Editing a minibinder against an SDR family oxidoreductase

The target was an SDR family oxidoreductase from Lactobacillaceae.

Target sequence: MKTVLVLGSQKPTARLAIHELSGRDDVHLIELDDEQVDVTYEKTYLPFISDVNIIISFLGPLDVDIAFEGLFDAIRASEVTLTNFVMISTAGIDNEVTGTLQFPAGVSDVNEYLKQQRYAIKVVDEAEIPYTVIRPVTVVDQVAGPVKVYDEGEKMPTGFVSRETVARVAVQSAVEHQYVNQSIGLFQNKKDV

Starting binder: MKLRKETYTEEELREIVDEFVEEMKEELERGATLEEVKEKARKVFAENDQLFPFKKAFFEALR

In silico complex, binder last:
């Protein structure tokens, strides 16, 4: 039995990931809806964080910097050892995208958004736990199709990726330990019709 | 708010942040919503990298 904490559980991509996780007999889910609880507050986590094995974060687009500080303060205070940490960030955090990206709604200052994402990644990296950073291009509600995975440091194109694909990769990364200690860009080739 | 110096001491920055907390609490008392105050604060921290070490504490003080 693995206890999986899903942050930002109300978000559409998170709902797809939760649906997939709910079909597994070896998973116990804890869902935090960041519209109902303050995910930046250390005490939010203290009642349950010591039971958590895996975290999947769908938090964002903004405030992920202070949310991860609060989360990792609670992890340190509880001395819990995570077996994996998966976060959804964005393509473009390392100037790796050729072309223009469309960033999530609510992002009016792209430089600040990217700075917050980079800081959140730094917090996770410095915690010295197994983790995956998922860097999708523009996430859309479209039919799933072949996905191209780009390594950290690899140039990648701008484009689109289905929400279902991002959710699937997040679950595979988290519970099947695919892409451990990697930052992966996700791009979906257009389907030939 | 935009800081006037390129370099401040830690003590100067703490004082600036403490004053900023009090200003935002006064706006809440005058009827601003918490989200309006938080949005204003996010812009201040985005404009002033020197204040970043105090960002989490600022938002905690608004609770």
């Amino acid at each position: 039995m693995k206890t999986v904490l899903v942050l930002g559980s109300q978000k559409p991509t998170a709902r797809l990931a939760i649906h997939e996780l709910s079909g597994r007999d070896d998973v116990h889910l804890i869902e935090l809806d960041d519209e109902q609880v303050d995910v930046t507050y250390e005490k939010t986590y203290l009642p349950f964080i010591s039971d958590v094995n895996i975290i999947i974060s769908f938090l964002g687009p903004l405030d992920v910097d202070i949310a991860f500080e609060g989360l990792f303060d609670a992890i340190r205070a509880s001395e819990v050892t995570l077996t994996n940490f998966v976060m959804i960030s964005t393509a473009g955090i390392d100037n790796e995208v050729t072309g223009t990206l469309q960033f999530p709604a609510g992002v009016s200052d792209v430089n600040e958004y990217l700075k917050q994402q980079r800081y959140a990644i730094k917090v996770v990296d410095e915690a010295e736990i197994p983790y995956t950073v998922i860097r999708p291009v523009t996430v859309v509600d479209q039919v799933a199709g072949p996905v191209k995975v780009y390594d950290e440091g690899e140039k990648m194109p701008t484009g689109f990726v289905s929400r279902e694909t991002v959710a699937r990769v997040a679950v595979q990364s988290a519970v099947e330990h695919q892409y451990v200690n990697q930052s992966i860009g996700l791009f979906q080739n257009k389907k030939d019709v | 708010m935009k800081l006037r110096k390129e370099t401040y001491t830690e003590e100067e920055l703490r004082e600036i942040v403490d004053e900023f907390v009090e200003e935002m609490k006064e706006e809440l008392e005058r009827g601003a919503t918490l989200e309006e105050v938080k949005e204003k604060a996010r812009k201040v921290f985005a404009e002033n990298d020197q204040l970043f070490p105090f960002k989490k504490a600022f938002f905690e003080a608004l609770r």

None of these binders was made or assayed; all structures and binding effects are predictions.

Trial 1 changed the binder's R to K at position 42 and R to N at position 63. R42, on the second helix, formed a salt bridge with target D63. R63, the last residue of the chain, paired with target D38, hydrogen-bonded to T40 and lay against Y41. The pair of edits was computed to be unfavorable. No reliable bound arrangement emerged, so the cost could not be traced to either arginine.

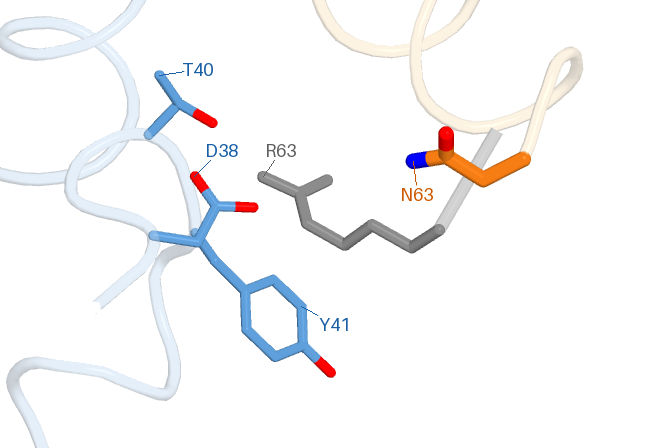
R to N at binder position 63, with the old side chain in gray, the new one in orange, and target D38, T40 and Y41 in blue. Only one of the repeated predictions is pictured each time, with dashes for its possible hydrogen bonds; the description keeps to bonds found in a majority of the models.

Trial 2 changed E to D at position 60, on the third helix, where the glutamate had no lasting contact with the target. Predicted affinity increased, and this design became the incumbent. The aspartate made no lasting contact either, and binder K56 lost its salt bridge to target D73. The contacts do not explain the gain.

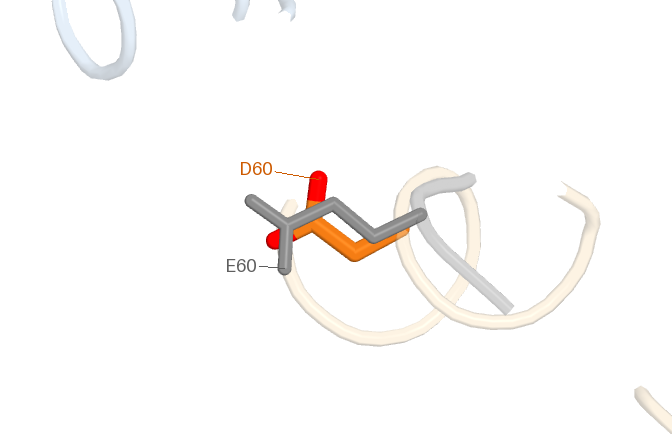
E to D at binder position 60, with no target residue near enough to draw.

Trial 3 changed R to Y at position 42 and A to R at position 46, both on the second helix. R42 rested on and paired with target D63, while A46 sat against target E112. Predicted affinity decreased sharply. The binder could not be placed with confidence. Losing the salt bridge or crowding the alanine's site could each have been responsible.

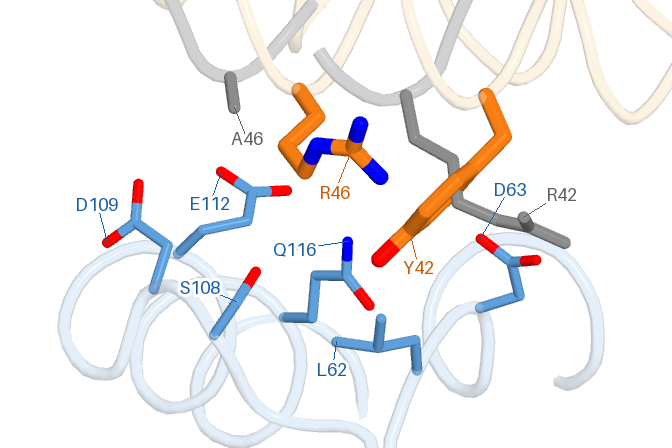
R to Y at binder position 42 and A to R at position 46, with target L62, D63, D109 and E112.

Trial 4 changed K to L at position 55. This third-helix lysine bridged to target D65 and E112 and leaned on I66. The edit was computed to be strongly unfavorable, leaving no dependable model of the complex. Leucine offers a hydrocarbon surface for I66 but nothing for the carboxylates, which suggests that the charge mattered.

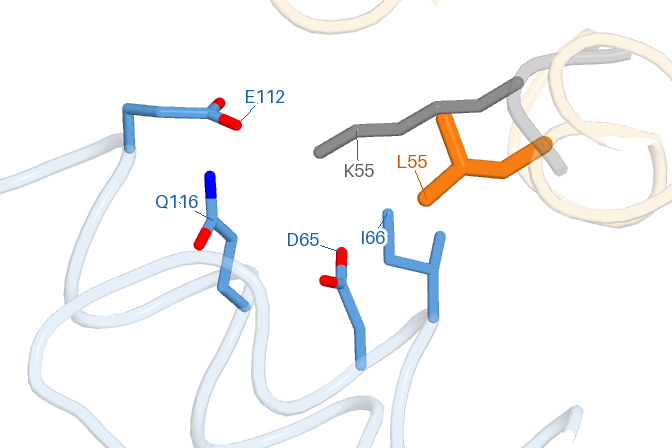
K to L at binder position 55, with target D65, I66, E112 and Q116.

Trial 5 changed F to W at position 59, further along the same helix, where the phenylalanine touched target I66. Predicted affinity rose, and the tryptophan was carried forward. It kept the I66 contact and also reached target T40 and D63. The larger indole probably covered surface that the phenyl ring had left open.

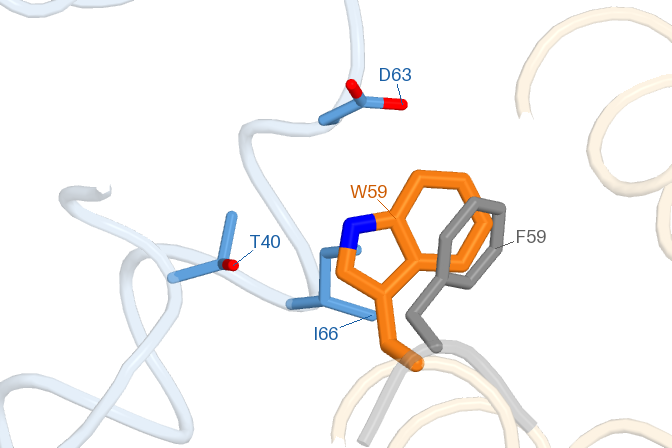
F to W at binder position 59, with target T40, D63 and I66.

Trial 6 changed M to Q at position 24 and F to Y at position 52. M24, on the first helix, had no persistent target contact, and F52, on the third, lay against target Y119. The combination was computed to be favorable, and both edits entered the incumbent. Y52 retained Y119, added packing on target K115 and hydrogen-bonded to D65, while Q24 stayed out of contact. Binder R42 also settled against target E112, and the backbone of binder A46 hydrogen-bonded to K115. A hydroxyl reaching a carboxylate is an attractive explanation, but neither edit was tried alone.

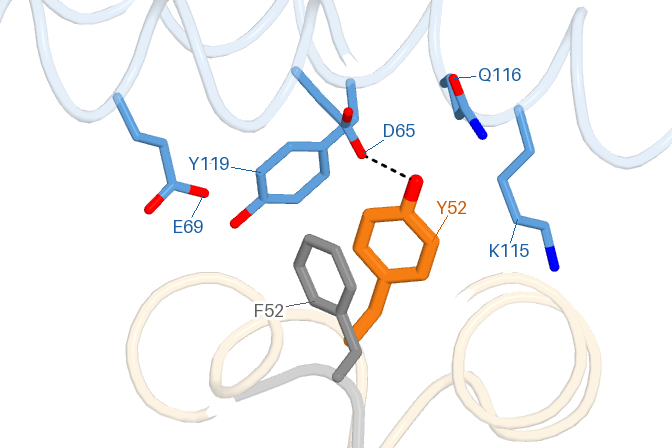
F to Y at binder position 52, with target D65, K115, Q116 and Y119.

Trial 7 changed Y to R at position 52, replacing the ring that lay on target K115 and Y119 and hydrogen-bonded to D65. Predicted affinity decreased. The arginine formed salt bridges with D65 and E112 and still touched Y119, and binder D49 now packed against K115. However, binder R42 lost its packing on target L62 and E112, and the A46 backbone bond disappeared. The new ion pairs apparently did not make up for the aromatic ring and the disturbed second helix.

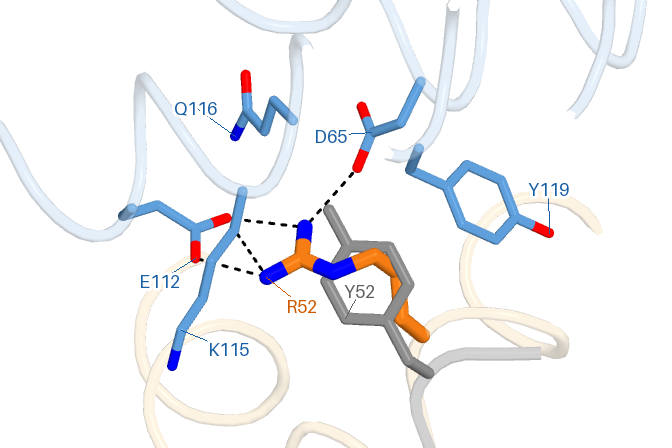
Y to R at binder position 52, with target D65, E112, K115 and Y119.

Trial 8 changed K to Q at position 56 and R to S at position 63. K56 lay across target I66 and E69, and R63 engaged target D38, the T40 backbone and Y41. The result was a large decrease in predicted affinity, with no trustworthy placement of the binder. Both edits removed positive charge facing an acidic surface, a plausible cause, though their shares are unknown.

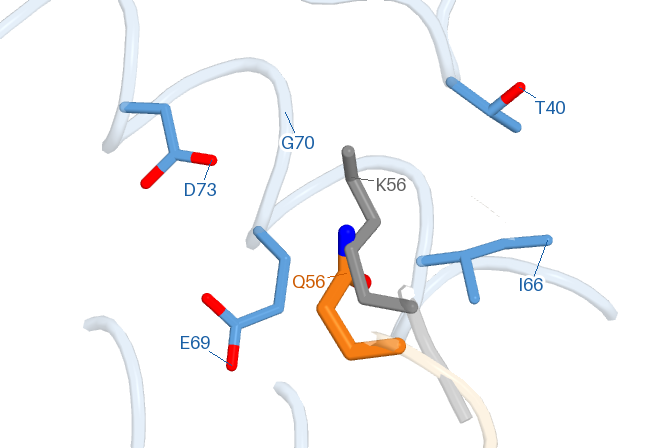
K to Q at binder position 56, with target I66, E69 and D73.

Trial 9 changed K to S at position 55, where the lysine now paired with target D65 and rested on I66. This was computed to be highly unfavorable. The modelling gave no convincing complex. Serine is polar but short and neutral, so it presumably supplied neither the salt bridge nor the packing.

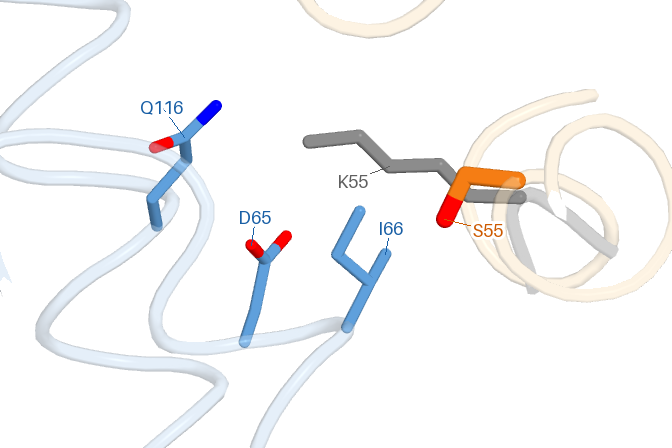
K to S at binder position 55, with target D65, I66 and Q116.

Trial 10 changed D to N at position 49 and Y to R at position 52. D49, early in the third helix, formed a salt bridge with target K115, and Y52 contacted target D65, K115 and Y119. Predicted affinity fell steeply, and the binding mode became uncertain. The arginine alone had cost less in trial 7, so neutralizing D49 seems to have added to the damage, probably by removing the charge partner of K115.

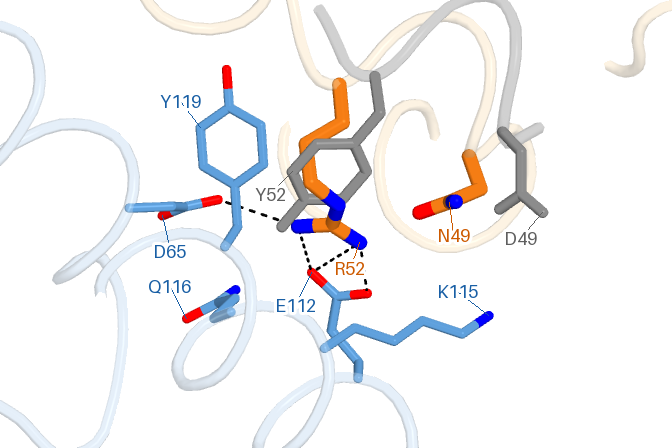
D to N at binder position 49 and Y to R at position 52, with target D65, E112, K115 and Y119.

Trial 11 changed Y to W at position 52 and R to I at position 63. The tyrosine touched target D65, K115 and Y119, and the arginine touched target D38, T40 and Y41. Together the edits were computed to be very unfavorable. W52 preserved the tyrosine's contacts and added target Q116, and binder W59 gained a hydrogen bond to T40, but I63 kept only the packing on Y41. The lost polar contacts at the chain's end are the likelier cause, although a cost from the bulkier W52 cannot be excluded.

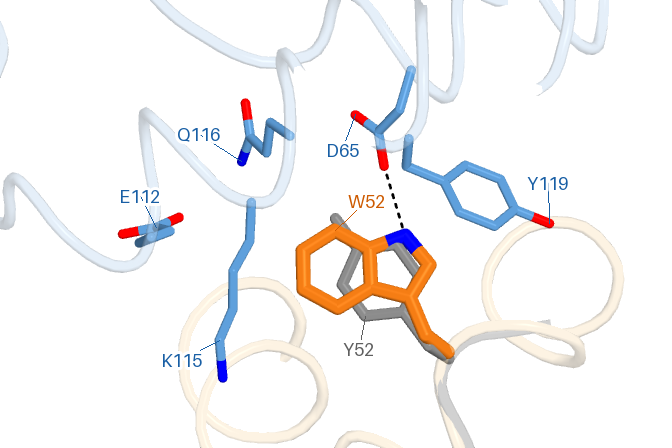
Y to W at binder position 52, with target D65, K115, Q116 and Y119.

Trial 12 changed A to G at position 46 and R to Y at position 63. A46 sat on target E112 with its backbone bonded to K115, and R63 held target D38, T40 and Y41. Predicted affinity was essentially unchanged, and the incumbent stayed. G46 only grazed E112, whereas Y63 hydrogen-bonded to D38 and T40 and lay against Y41. Binder K38 picked up target D38 and T40 as well, while binder R42 shifted its packing from L62 and E112 to target D63, which W59 no longer touched. Gains and losses may have cancelled, with tyrosine and K38 together covering the arginine's polar role.

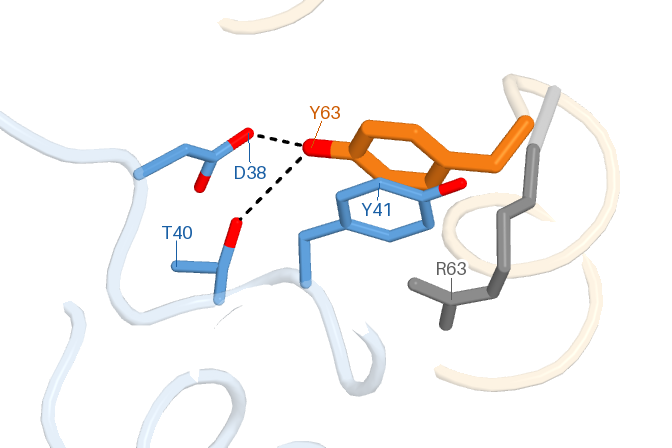
R to Y at binder position 63, with the old binder overlaid on the new pose and target D38, T40 and Y41 drawn.

Trial 13 changed Y to R at position 52 and K to V at position 56. Y52 contacted target D65, K115 and Y119, and K56 covered target I66 and E69. The computed effect was severely unfavorable, and no credible complex was obtained. Since this exceeded the cost of R52 alone, the valine probably contributed. It is short, uncharged and less suited to a helix than lysine.

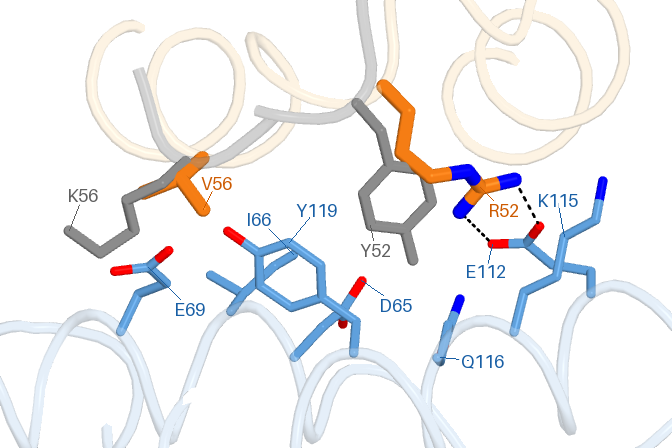
Y to R at binder position 52 and K to V at position 56, with target D65, I66, E69 and Y119.

Trial 14 changed K to R at position 56, where the lysine rested on target I66 and E69. Predicted affinity went down. Yet the arginine kept that packing, extended it to target D73, and formed salt bridges with target E42 and D73. The contacts do not account for the loss, and as at position 52, added ion pairs were no guarantee of a better prediction.

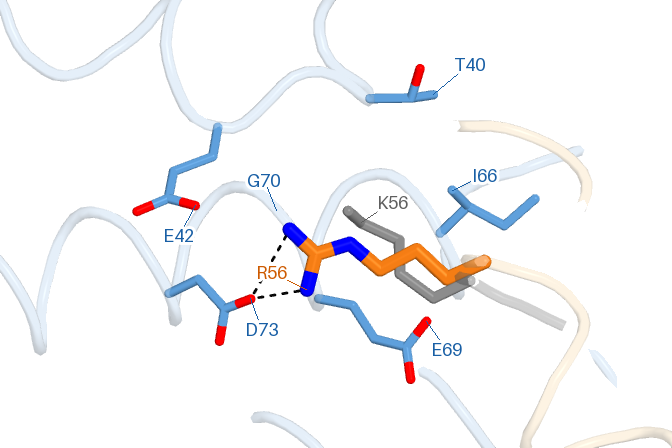
K to R at binder position 56, with target E42, I66, E69 and D73.

Trial 15 changed R to K at position 42. The arginine paired with target D63 and lay against L62 and E112. The edit was computed to be unfavorable. Lysine kept the salt bridge but neither packing contact, and binder W59 lost touch with D63. Charge alone therefore seemed insufficient here, with the broad, flat guanidinium group probably providing the fit.

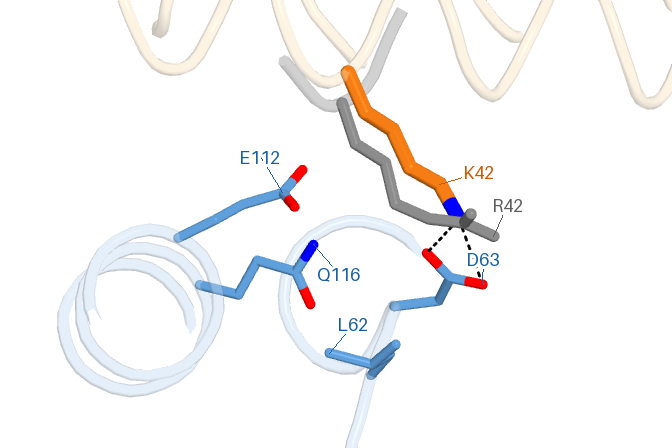
R to K at binder position 42, with target L62, D63, E112 and Q116.

Trial 16 changed K to M at position 55, replacing the lysine that paired with target D65 and touched I66. Predicted affinity decreased greatly. Methionine only brushed D65. Binder R42 took up salt bridges with D65 and E112 and touched Q116, giving up its packing on L62 and E112, and binder A46 lost E112 too. Methionine approximates lysine's shape without its charge, so together with leucine and serine it points to a need for the positive group.

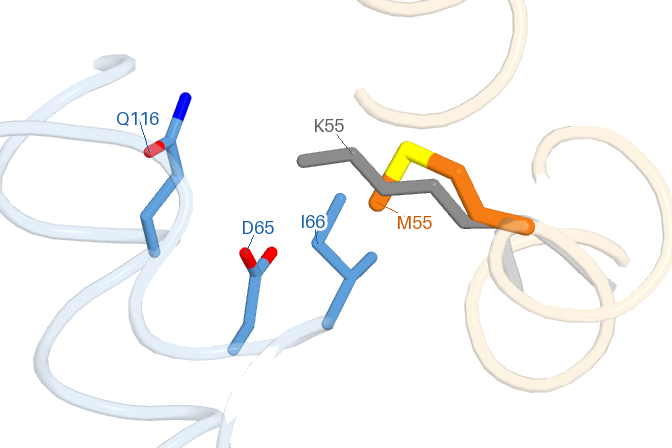
K to M at binder position 55, with target D65, I66 and Q116.

Trial 17 changed R to M at position 42 and R to W at position 63. R42 contacted target L62, D63 and E112, and R63 contacted target D38, T40 and Y41. This pair was computed to be strongly unfavorable. M42 made only glancing contacts, and W63 held none steadily. Binder K38 paired with target D63, and binder K56 and W59 hydrogen-bonded to T40, with W59 leaving D63. These substitutes apparently could not replace the arginines, whose separate costs remain unresolved.

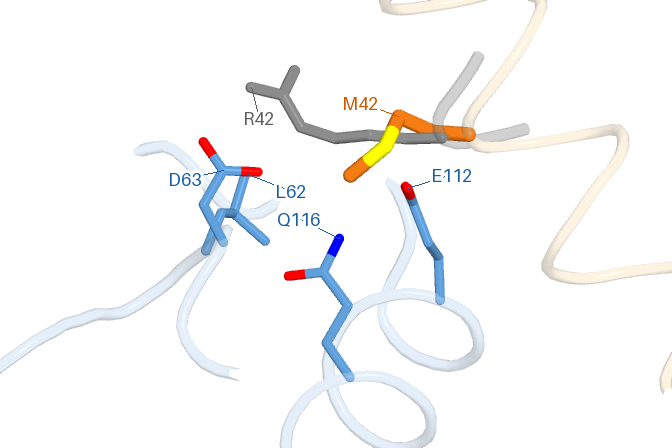
R to M at binder position 42, with target L62, D63, E112 and Q116.

Trial 18 changed A to I at position 46, where the alanine touched target E112 and its backbone hydrogen-bonded to K115. Predicted affinity declined. Isoleucine packed against both residues, but the backbone bond was gone and binder R42 lost target L62. The branched side chain may have held the second helix slightly away from the target.

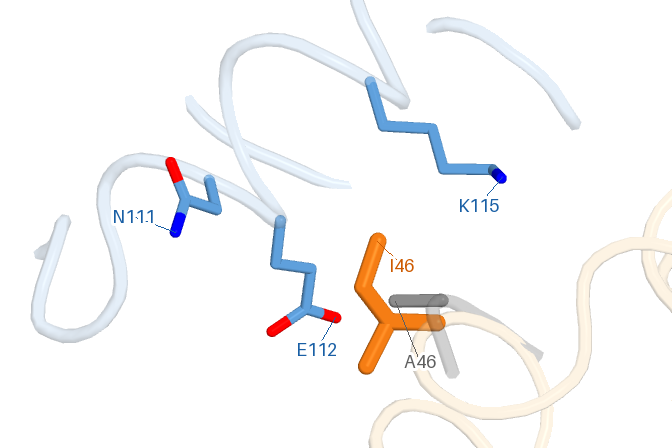
A to I at binder position 46, with target N111, E112 and K115.

The best design overall was the one from trial 6, carrying M to Q at position 24, F to Y at position 52, F to W at position 59 and E to D at position 60. Its predicted affinity was far above that of the start, and its interface was modelled with confidence.

Final binder: MKLRKETYTEEELREIVDEFVEEQKEELERGATLEEVKEKARKVFAENDQLYPFKKAFWDALR

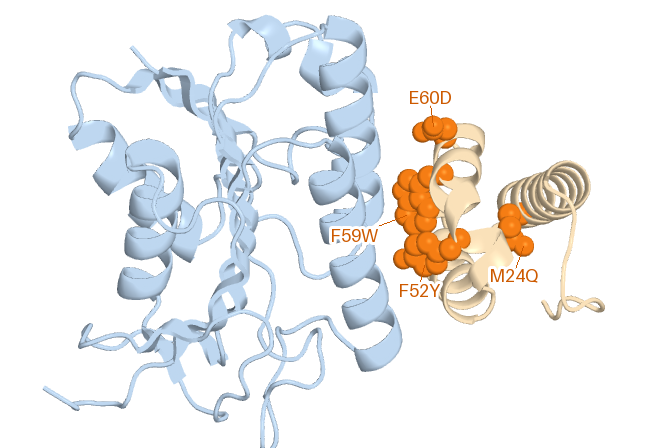
The final complex, with the target in pale blue, the binder in pale orange, and side chains that differ from the start as orange spheres.

Against this largely acidic site, the predictions favor well-placed positive charges flanked by aromatic rings on the binder's second and third helices. Binder position 55 was best as lysine, paired with target D65, and every neutral replacement was costly. Position 42 favored arginine, which both paired with target D63 and packed on L62 and E112. Position 56 favored lysine across target I66 and E69, and position 49 appeared to need an acid opposite target K115.

Among the rings, the predictions favor tryptophan at position 59, over target D63 and I66, and a hydrogen-bonding aromatic at position 52, where tyrosine joined target D65, K115 and Y119. Position 46 seems best kept small, with alanine letting the backbone reach K115. Position 63 appears to need a long hydrogen-bond donor for target D38 and T40 that can also lie on Y41, with arginine retained and tyrosine a possible alternative. The predictions argue against neutralizing these interface charges, adding bulk at position 46, or putting arginine at positions 52 and 56 simply to gain salt bridges.